Q: The target is Peptidase M23 from Arthrobacter, with this sequence: MKAYVMLALLLFTTAAARSAAPAPSAVRTLPAVSAAVPAPAAWSWPLAPRPAVLRPFDPPPQPWLSGHRGVDLRAASDGGPVTAPESGTVSFVGVVVDRPVITIDHGNGLRSSFEPVRSPLKKGVYVAKGAVVGTLVAGHCGRSPCVHWGVRRGEEYLNPLSFILDLRPSVLLPLKGSGEPGG

The starting design is a 70-residue minibinder: MSEKQRKELNELLKELERLAKENPKEAEKLYYGMMWVVKDWVKYGDMSEKEYKKVKKKLEKIKKEYKKNM

Co-folded model of the target and the binder:
């Protein structure tokens, strides 16, 4: 019966170089940072006051079928301002099939398009969240002034209201650590 | 346009040409659906103005055909 000599290779590395720089002491001086990191801000309504939804998002089951690839929002008046729901860059402005259109590239794969909206802005112009992107043109929702707002991620149409109707409370400060008593 | 969008467009143009001869009312429905999608592709930057003009010309030619058959 062969006795196995267990040779424990103890590799003593004297190269225990401290790879981590010491954390700045300033971190320990943040007692007022009881505020949690804010939840991602919801998008803003592109109309004021808060618009009624005249026609909800109802995407077609096939790309070429009837449906609704955005939402129709009631405006207070024709000629009124339409505002950016989120910051971005103008990626299109012009007339398409008899309607003026402006499209905002939000820079994260999402784009918003608005019609019928006339705009003096040019392609490549940056717009801040809440900035006026154009004015509503009359006559496109029958009896009511309205804007069509569409949102896409790449080629996929998304419900624009999902960006506004964040169902969490509009609390600036989710309580940091307060939700973890049983941790 | 993406390769997927180009393939879909070509398939729908063939179907529209078939319907223009065989069922003009269905061709009209498909025509307006295709115009809606192509409009959106321009609005969202999937289709250049050059591509749009080319596709629009094809669609308008087929529109003339199905209207004659109504």
């Amino acid at each position: 019966m062969k006795a196995y000599v267990m040779l424990a290779l103890l590799l003593f590395t004297t190269a225990a170089a401290r790879s981590a720089a010491p954390a700045p002491s300033a971190v320990r001086t943040l007692p007022a940072v009881s505020a949690a990191v804010p939840a991602p801000a919801a998008w803003s309504w592109p109309l004021a006051p808060r618009p009624a939804v005249l026609r909800p998002f109802d995407p077609p089951p096939q790309p070429w079928l009837s449906g609704h690839r955005g939402v129709d929002l009631r405006a207070a008046s024709d000629g009124g301002p339409v505002t950016a729901p989120e910051s971005g860059t103008v990626s299109f402005v012009g007339v398409v099939v008899d309607r003026p259109v402006i499209t905002i590239d939000h820079g994260n794969g999402l784009r918003s398009s608005f019609e019928p909206v006339r705009s003096p802005l040019k392609k490549g112009v940056y717009v801040a969240k809440g900035a006026v992107v154009g004015t509503l043109v009359a006559g496109h929702c029958g009896r009511s002034p309205c804007v069509h707002w569409g949102v896409r991620r790449g080629e996929e149409y998304l419900n624009p209201l999902s960006f506004i109707l964040d169902l969490r409370p509009s609390v600036l400060l989710p309580l940091k650590g307060s939700g973890e008593p049983g941790g | 346009m993406s390769e997927k969008q180009r393939k879909e467009l070509n398939e729908l143009l063939k179907e529209l040409e078939r319907l223009a001869k065989e069922n003009p009312k269905e061709a009209e429905k498909l025509y307006y659906g295709m115009m809606w999608v192509v409009k959106d592709w321009v609005k969202y930057g999937d289709m250049s103005e050059k591509e749009y003009k080319k596709v629009k010309k094809k669609l308008e030619k087929i529109k003339k055909e199905y209207k004659k058959n109504m």

How does it sit on the target?

A: All structures and outcomes here are model predictions, and experiments might show something different. The binder's second helix lies against the target's strands and nearby loops. Its Lys39 and Lys43 pair with the target's Glu115, while Asp40 meets target Tyr157, Val42 rests on target Phe92, and Tyr44 lies against target Arg111, Ser113 and Arg152. The binder's Leu12, Leu30 and Val37 gather around Trp64 in a target loop.

Q: The first round tries D46I in the binder. What outcome for binding would you anticipate?

A: A predicted decline, so the start remains the incumbent, the best design so far. Asp46, in the binder's loop after helix 2, forms a salt bridge with target Arg152. Isoleucine has no charge to offer, which may explain the loss, though the variant cannot be placed reliably on the target.

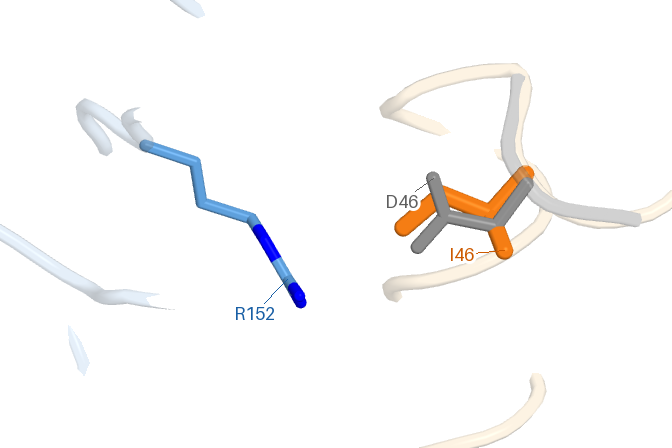
The D46I mutation beside target Arg152, with the old side chain in gray, the new one in orange and the target in blue. Only one of the repeated predictions is pictured each time, with dashes for its possible hydrogen bonds; the text follows the consensus of the predictions, so the two can differ.

Q: Weaker or stronger: the binder with K39H?

A: Neither, by prediction, and the incumbent stays. Lys39 leans on the target's Val96 and Val97 and forms a salt bridge with its Glu115. Histidine keeps the valine contacts and hydrogen-bonds to Glu115 instead, apparently a fair exchange.

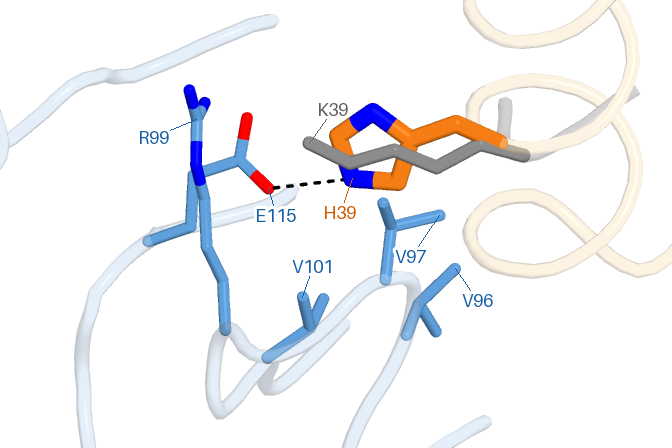
The K39H mutation with target Val96, Val97 and Glu115.

Q: Is the D46Y variant expected to bind better than the incumbent, worse, or the same?

A: Far worse. Tyrosine puts a bulky neutral ring where aspartate pairs with target Arg152. No trustworthy bound arrangement emerges, so blaming the lost charge or the added size is an inference.

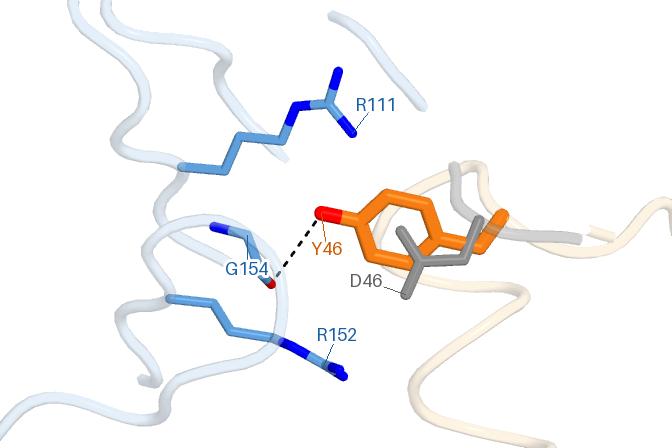
The D46Y mutation near target Arg111, Arg152 and Gly154.

Q: What would you anticipate from Y44Q?

A: A decline in predicted binding. The binder's Tyr44 lays its ring against target Arg111, Ser113 and Arg152 and hydrogen-bonds to the backbone of target Gly150. Glutamine can form hydrogen bonds but probably cannot replace that broad, flat surface. Its own contacts are too uncertain to describe.

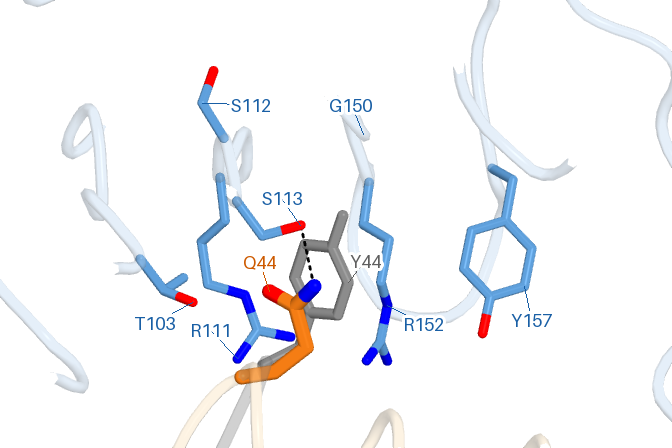
The Y44Q mutation among target Arg111, Ser113, Gly150 and Arg152.

Q: Does D46H make the binder weaker or stronger?

A: Much weaker, as modelled. Histidine is mostly uncharged at neutral pH, so it is unlikely to replace aspartate as a partner for target Arg152. Again, there is no dependable structure to inspect.

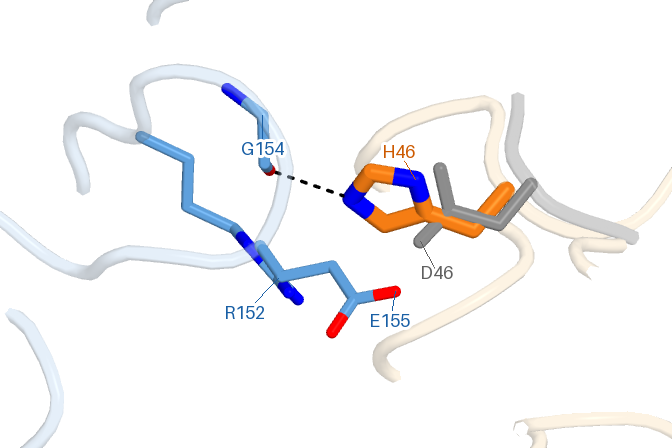
The D46H mutation near target Arg152, Gly154 and Glu155.

Q: Is W36S better than the incumbent, worse, or the same?

A: Better in the predictions, and it becomes the incumbent. Trp36, on binder helix 2, only grazes the target's Arg69 and Glu115, whereas serine hydrogen-bonds to Arg69. A small polar group seems to suit this charged patch more than a large ring that makes little contact.

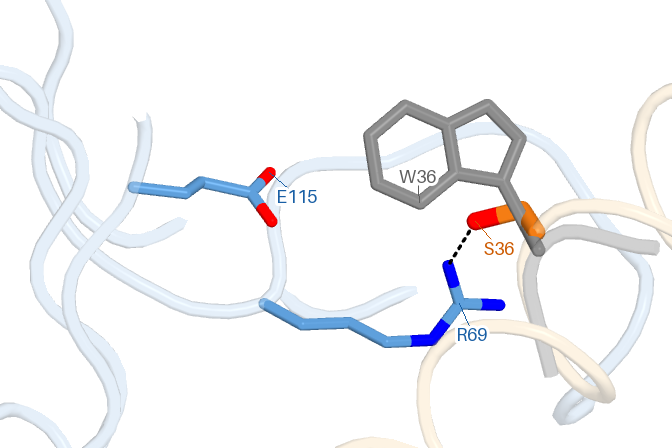
The W36S mutation with target Arg69 and Glu115.

Q: With Ser36 carried forward, what would you expect from D40W?

A: A large decline in computed binding. Asp40, on helix 2, touches and hydrogen-bonds to target Tyr157. Tryptophan lies against target Arg69, His148 and Tyr157 but loses that bond. Elsewhere, binder Lys43 gains contact with target Val96 and binder Tyr52 with target Val97, while binder Lys39 leaves Val96 and Val42 leaves target Phe92. The ring may be disturbing its neighbours' fit, and it also removes a negative charge near Arg69.

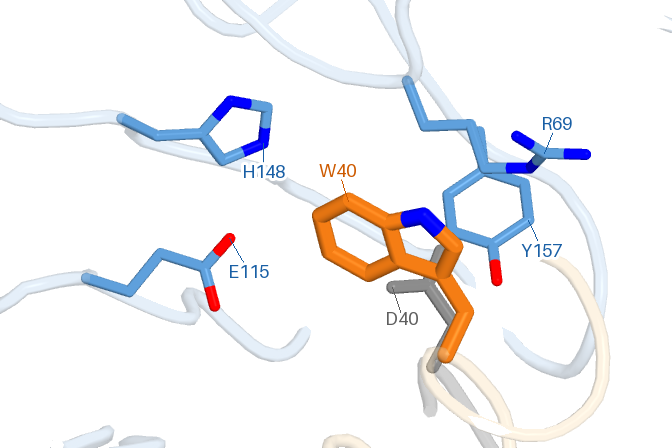
The D40W mutation among target Arg69, His148 and Tyr157.

Q: Weaker or stronger with Y44F?

A: Weaker, the predictions say. Phenylalanine keeps the ring contacts with target Arg111, Ser113 and Arg152, and the backbone hydrogen bond to Arg111 that the incumbent has. Without the hydroxyl, it touches target Gly150 but cannot hydrogen-bond to its backbone, which suggests that this bond matters.

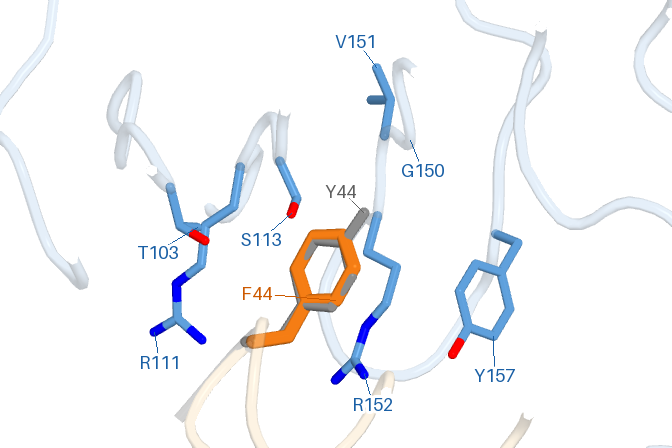
The Y44F mutation with target Arg111, Ser113, Gly150 and Arg152.

Q: Does Y44D come out better, worse, or the same?

A: Far worse for predicted binding, and its position on the target is unresolved. An acid might look attractive between target Arg111 and Arg152, but aspartate lacks the ring and is probably too short to reach Gly150 as tyrosine does.

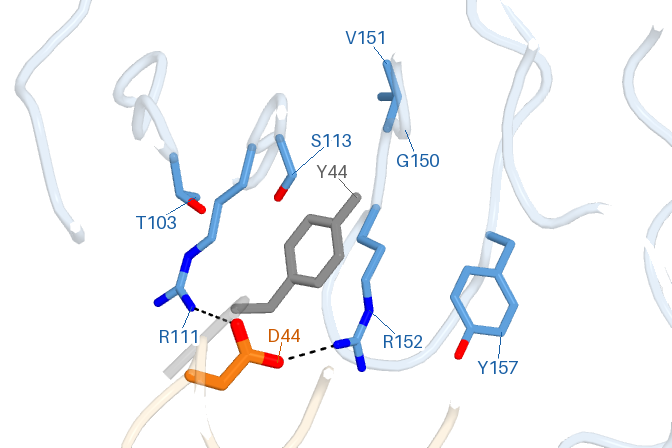
The Y44D mutation near target Arg111, Gly150 and Arg152.

Q: If the binder takes Y52F, what do you anticipate?

A: A predicted improvement, so Phe52 joins Ser36 in the incumbent. Tyr52, on helix 3, just brushes target Val97, while phenylalanine settles against it. Dropping the hydroxyl plausibly lets the ring sit more comfortably on this nonpolar side chain.

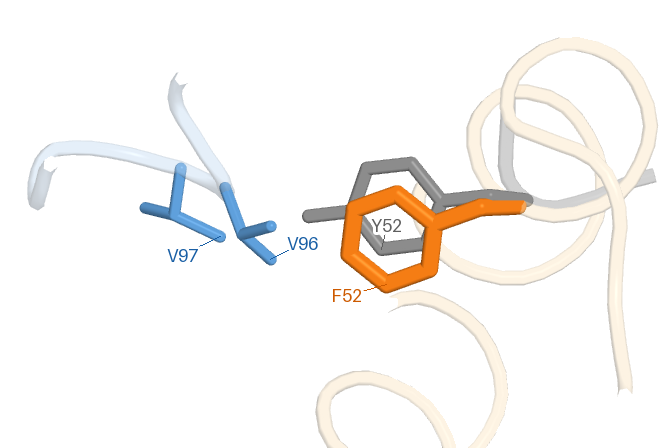
The Y52F mutation beside target Val96 and Val97.

Q: Is the binder weaker or stronger with K43R?

A: It is predicted to be weaker. Lys43, on helix 2, contacts target Val101, makes a backbone hydrogen bond to target Thr103 and pairs with target Glu115. Arginine keeps all of this and also touches target Ser113, so the contacts do not explain the decline.

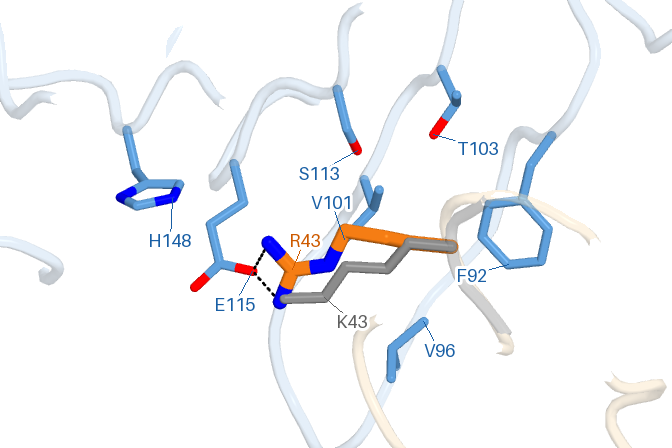
The K43R mutation among target Val101, Thr103, Ser113 and Glu115.

Q: How does Y44E compare with the incumbent: better, worse, or the same?

A: Far worse, as computed, with no reliable placement. Glutamate reaches further than aspartate, but presumably still cannot reproduce tyrosine's fit against the target's arginines together with its bond to Gly150.

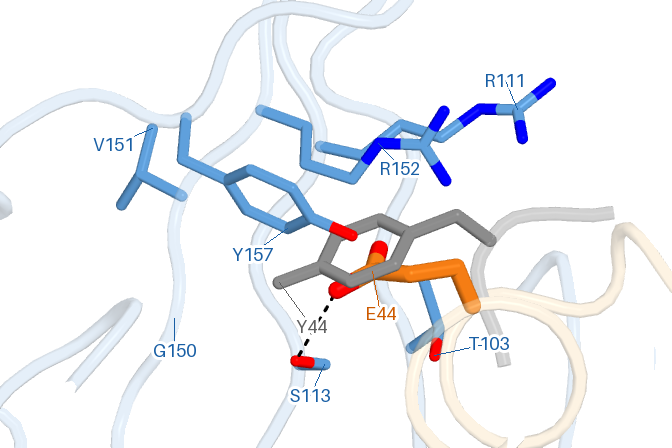
The Y44E mutation with target Arg111, Ser113, Gly150 and Arg152.

Q: What outcome would you expect in a round with E8R?

A: Essentially no change in predicted binding, so it is not kept. Glu8, on binder helix 1, hardly reaches the target's Pro63 and Trp64. Arginine does lie against Trp64, but that contact brings no evident advantage.

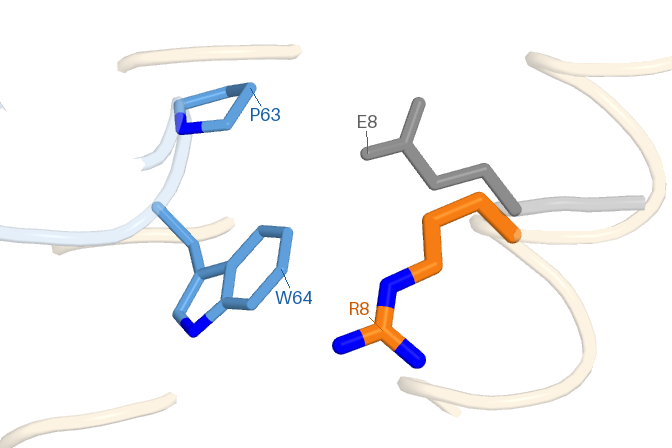
The E8R mutation beside target Pro63 and Trp64.

Q: Weaker or stronger: the binder with E8M?

A: Stronger in the model, and Met8 enters the incumbent. Where glutamate makes only glancing contact, methionine fits against both target Pro63 and Trp64, whose rings probably favor a flexible nonpolar chain. Other binder residues gain too: Val37 reaches Pro63, Ser36 adds a backbone hydrogen bond to target Arg69, and Asp40 forms a salt bridge with that arginine. These may share in the benefit.

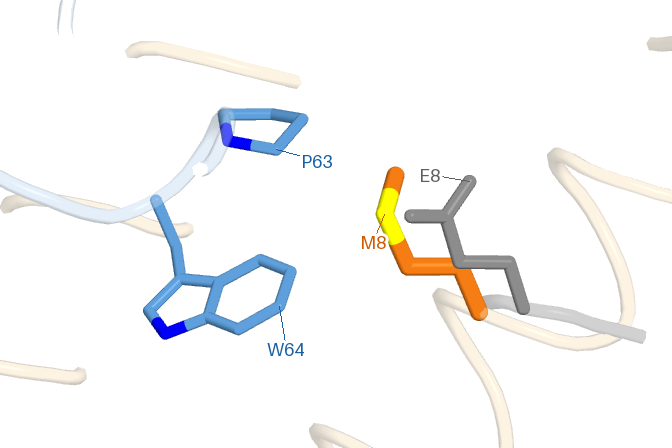
The E8M mutation beside target Pro63 and Trp64.

Q: Is the K39R variant better, worse, or the same?

A: About the same by prediction, so lysine stays. In this incumbent, Lys39 rests on target Val96 and Val97 without its earlier salt bridge. Arginine keeps those contacts, and binder Phe52 gains contact with Val96, but the new side chain brings its positive charge near target Arg99. The effects may cancel.

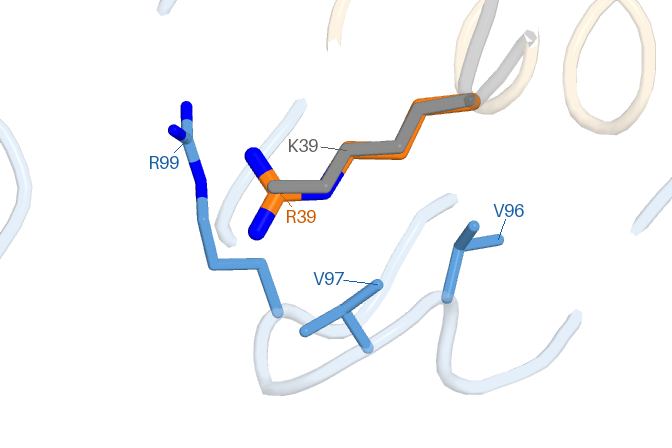
The K39R mutation with target Val96, Val97 and Arg99.

Q: Which design stands best overall?

A: The one carrying E8M, W36S and Y52F. Its predicted binding is far better than the start's, and its interface is modelled with confidence. Its sequence is: MSEKQRKMLNELLKELERLAKENPKEAEKLYYGMMSVVKDWVKYGDMSEKEFKKVKKKLEKIKKEYKKNM

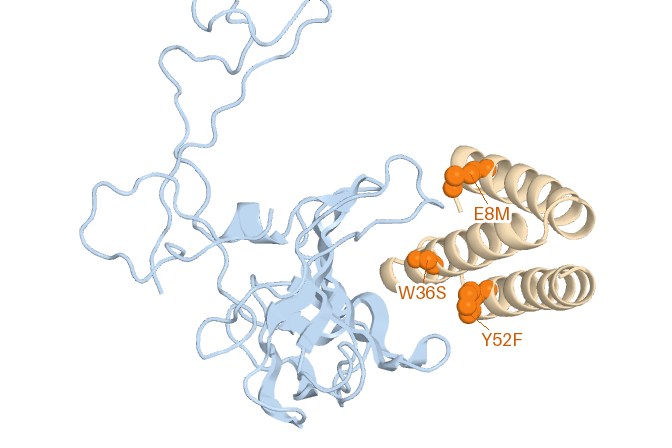
The whole final complex, with the target in pale blue, the binder in pale orange and the side chains that differ from the start as orange spheres.

Q: What does this target want from a binder?

A: The predictions favor an interface carried by helix 2 and the loop after it. Binder position 44 wants tyrosine, apparently for both its ring and its hydroxyl. Aspartate suits position 46, facing target Arg152, and position 40, facing target Arg69 and Tyr157. Lysine is preferred to arginine at 43, opposite target Glu115, and a small polar serine to tryptophan at 36. Position 39 is more tolerant, with lysine, histidine and arginine all resting on the target's valines.

Around that core, the predictions favor nonpolar side chains on nonpolar surfaces: methionine at 8, joining Leu12, Leu30 and Val37 around target Trp64, and phenylalanine at 52 against target Val97. They argue against giving up the acid at 46, putting a bulky ring at 40, or trading Tyr44 for an acid simply because arginines are nearby.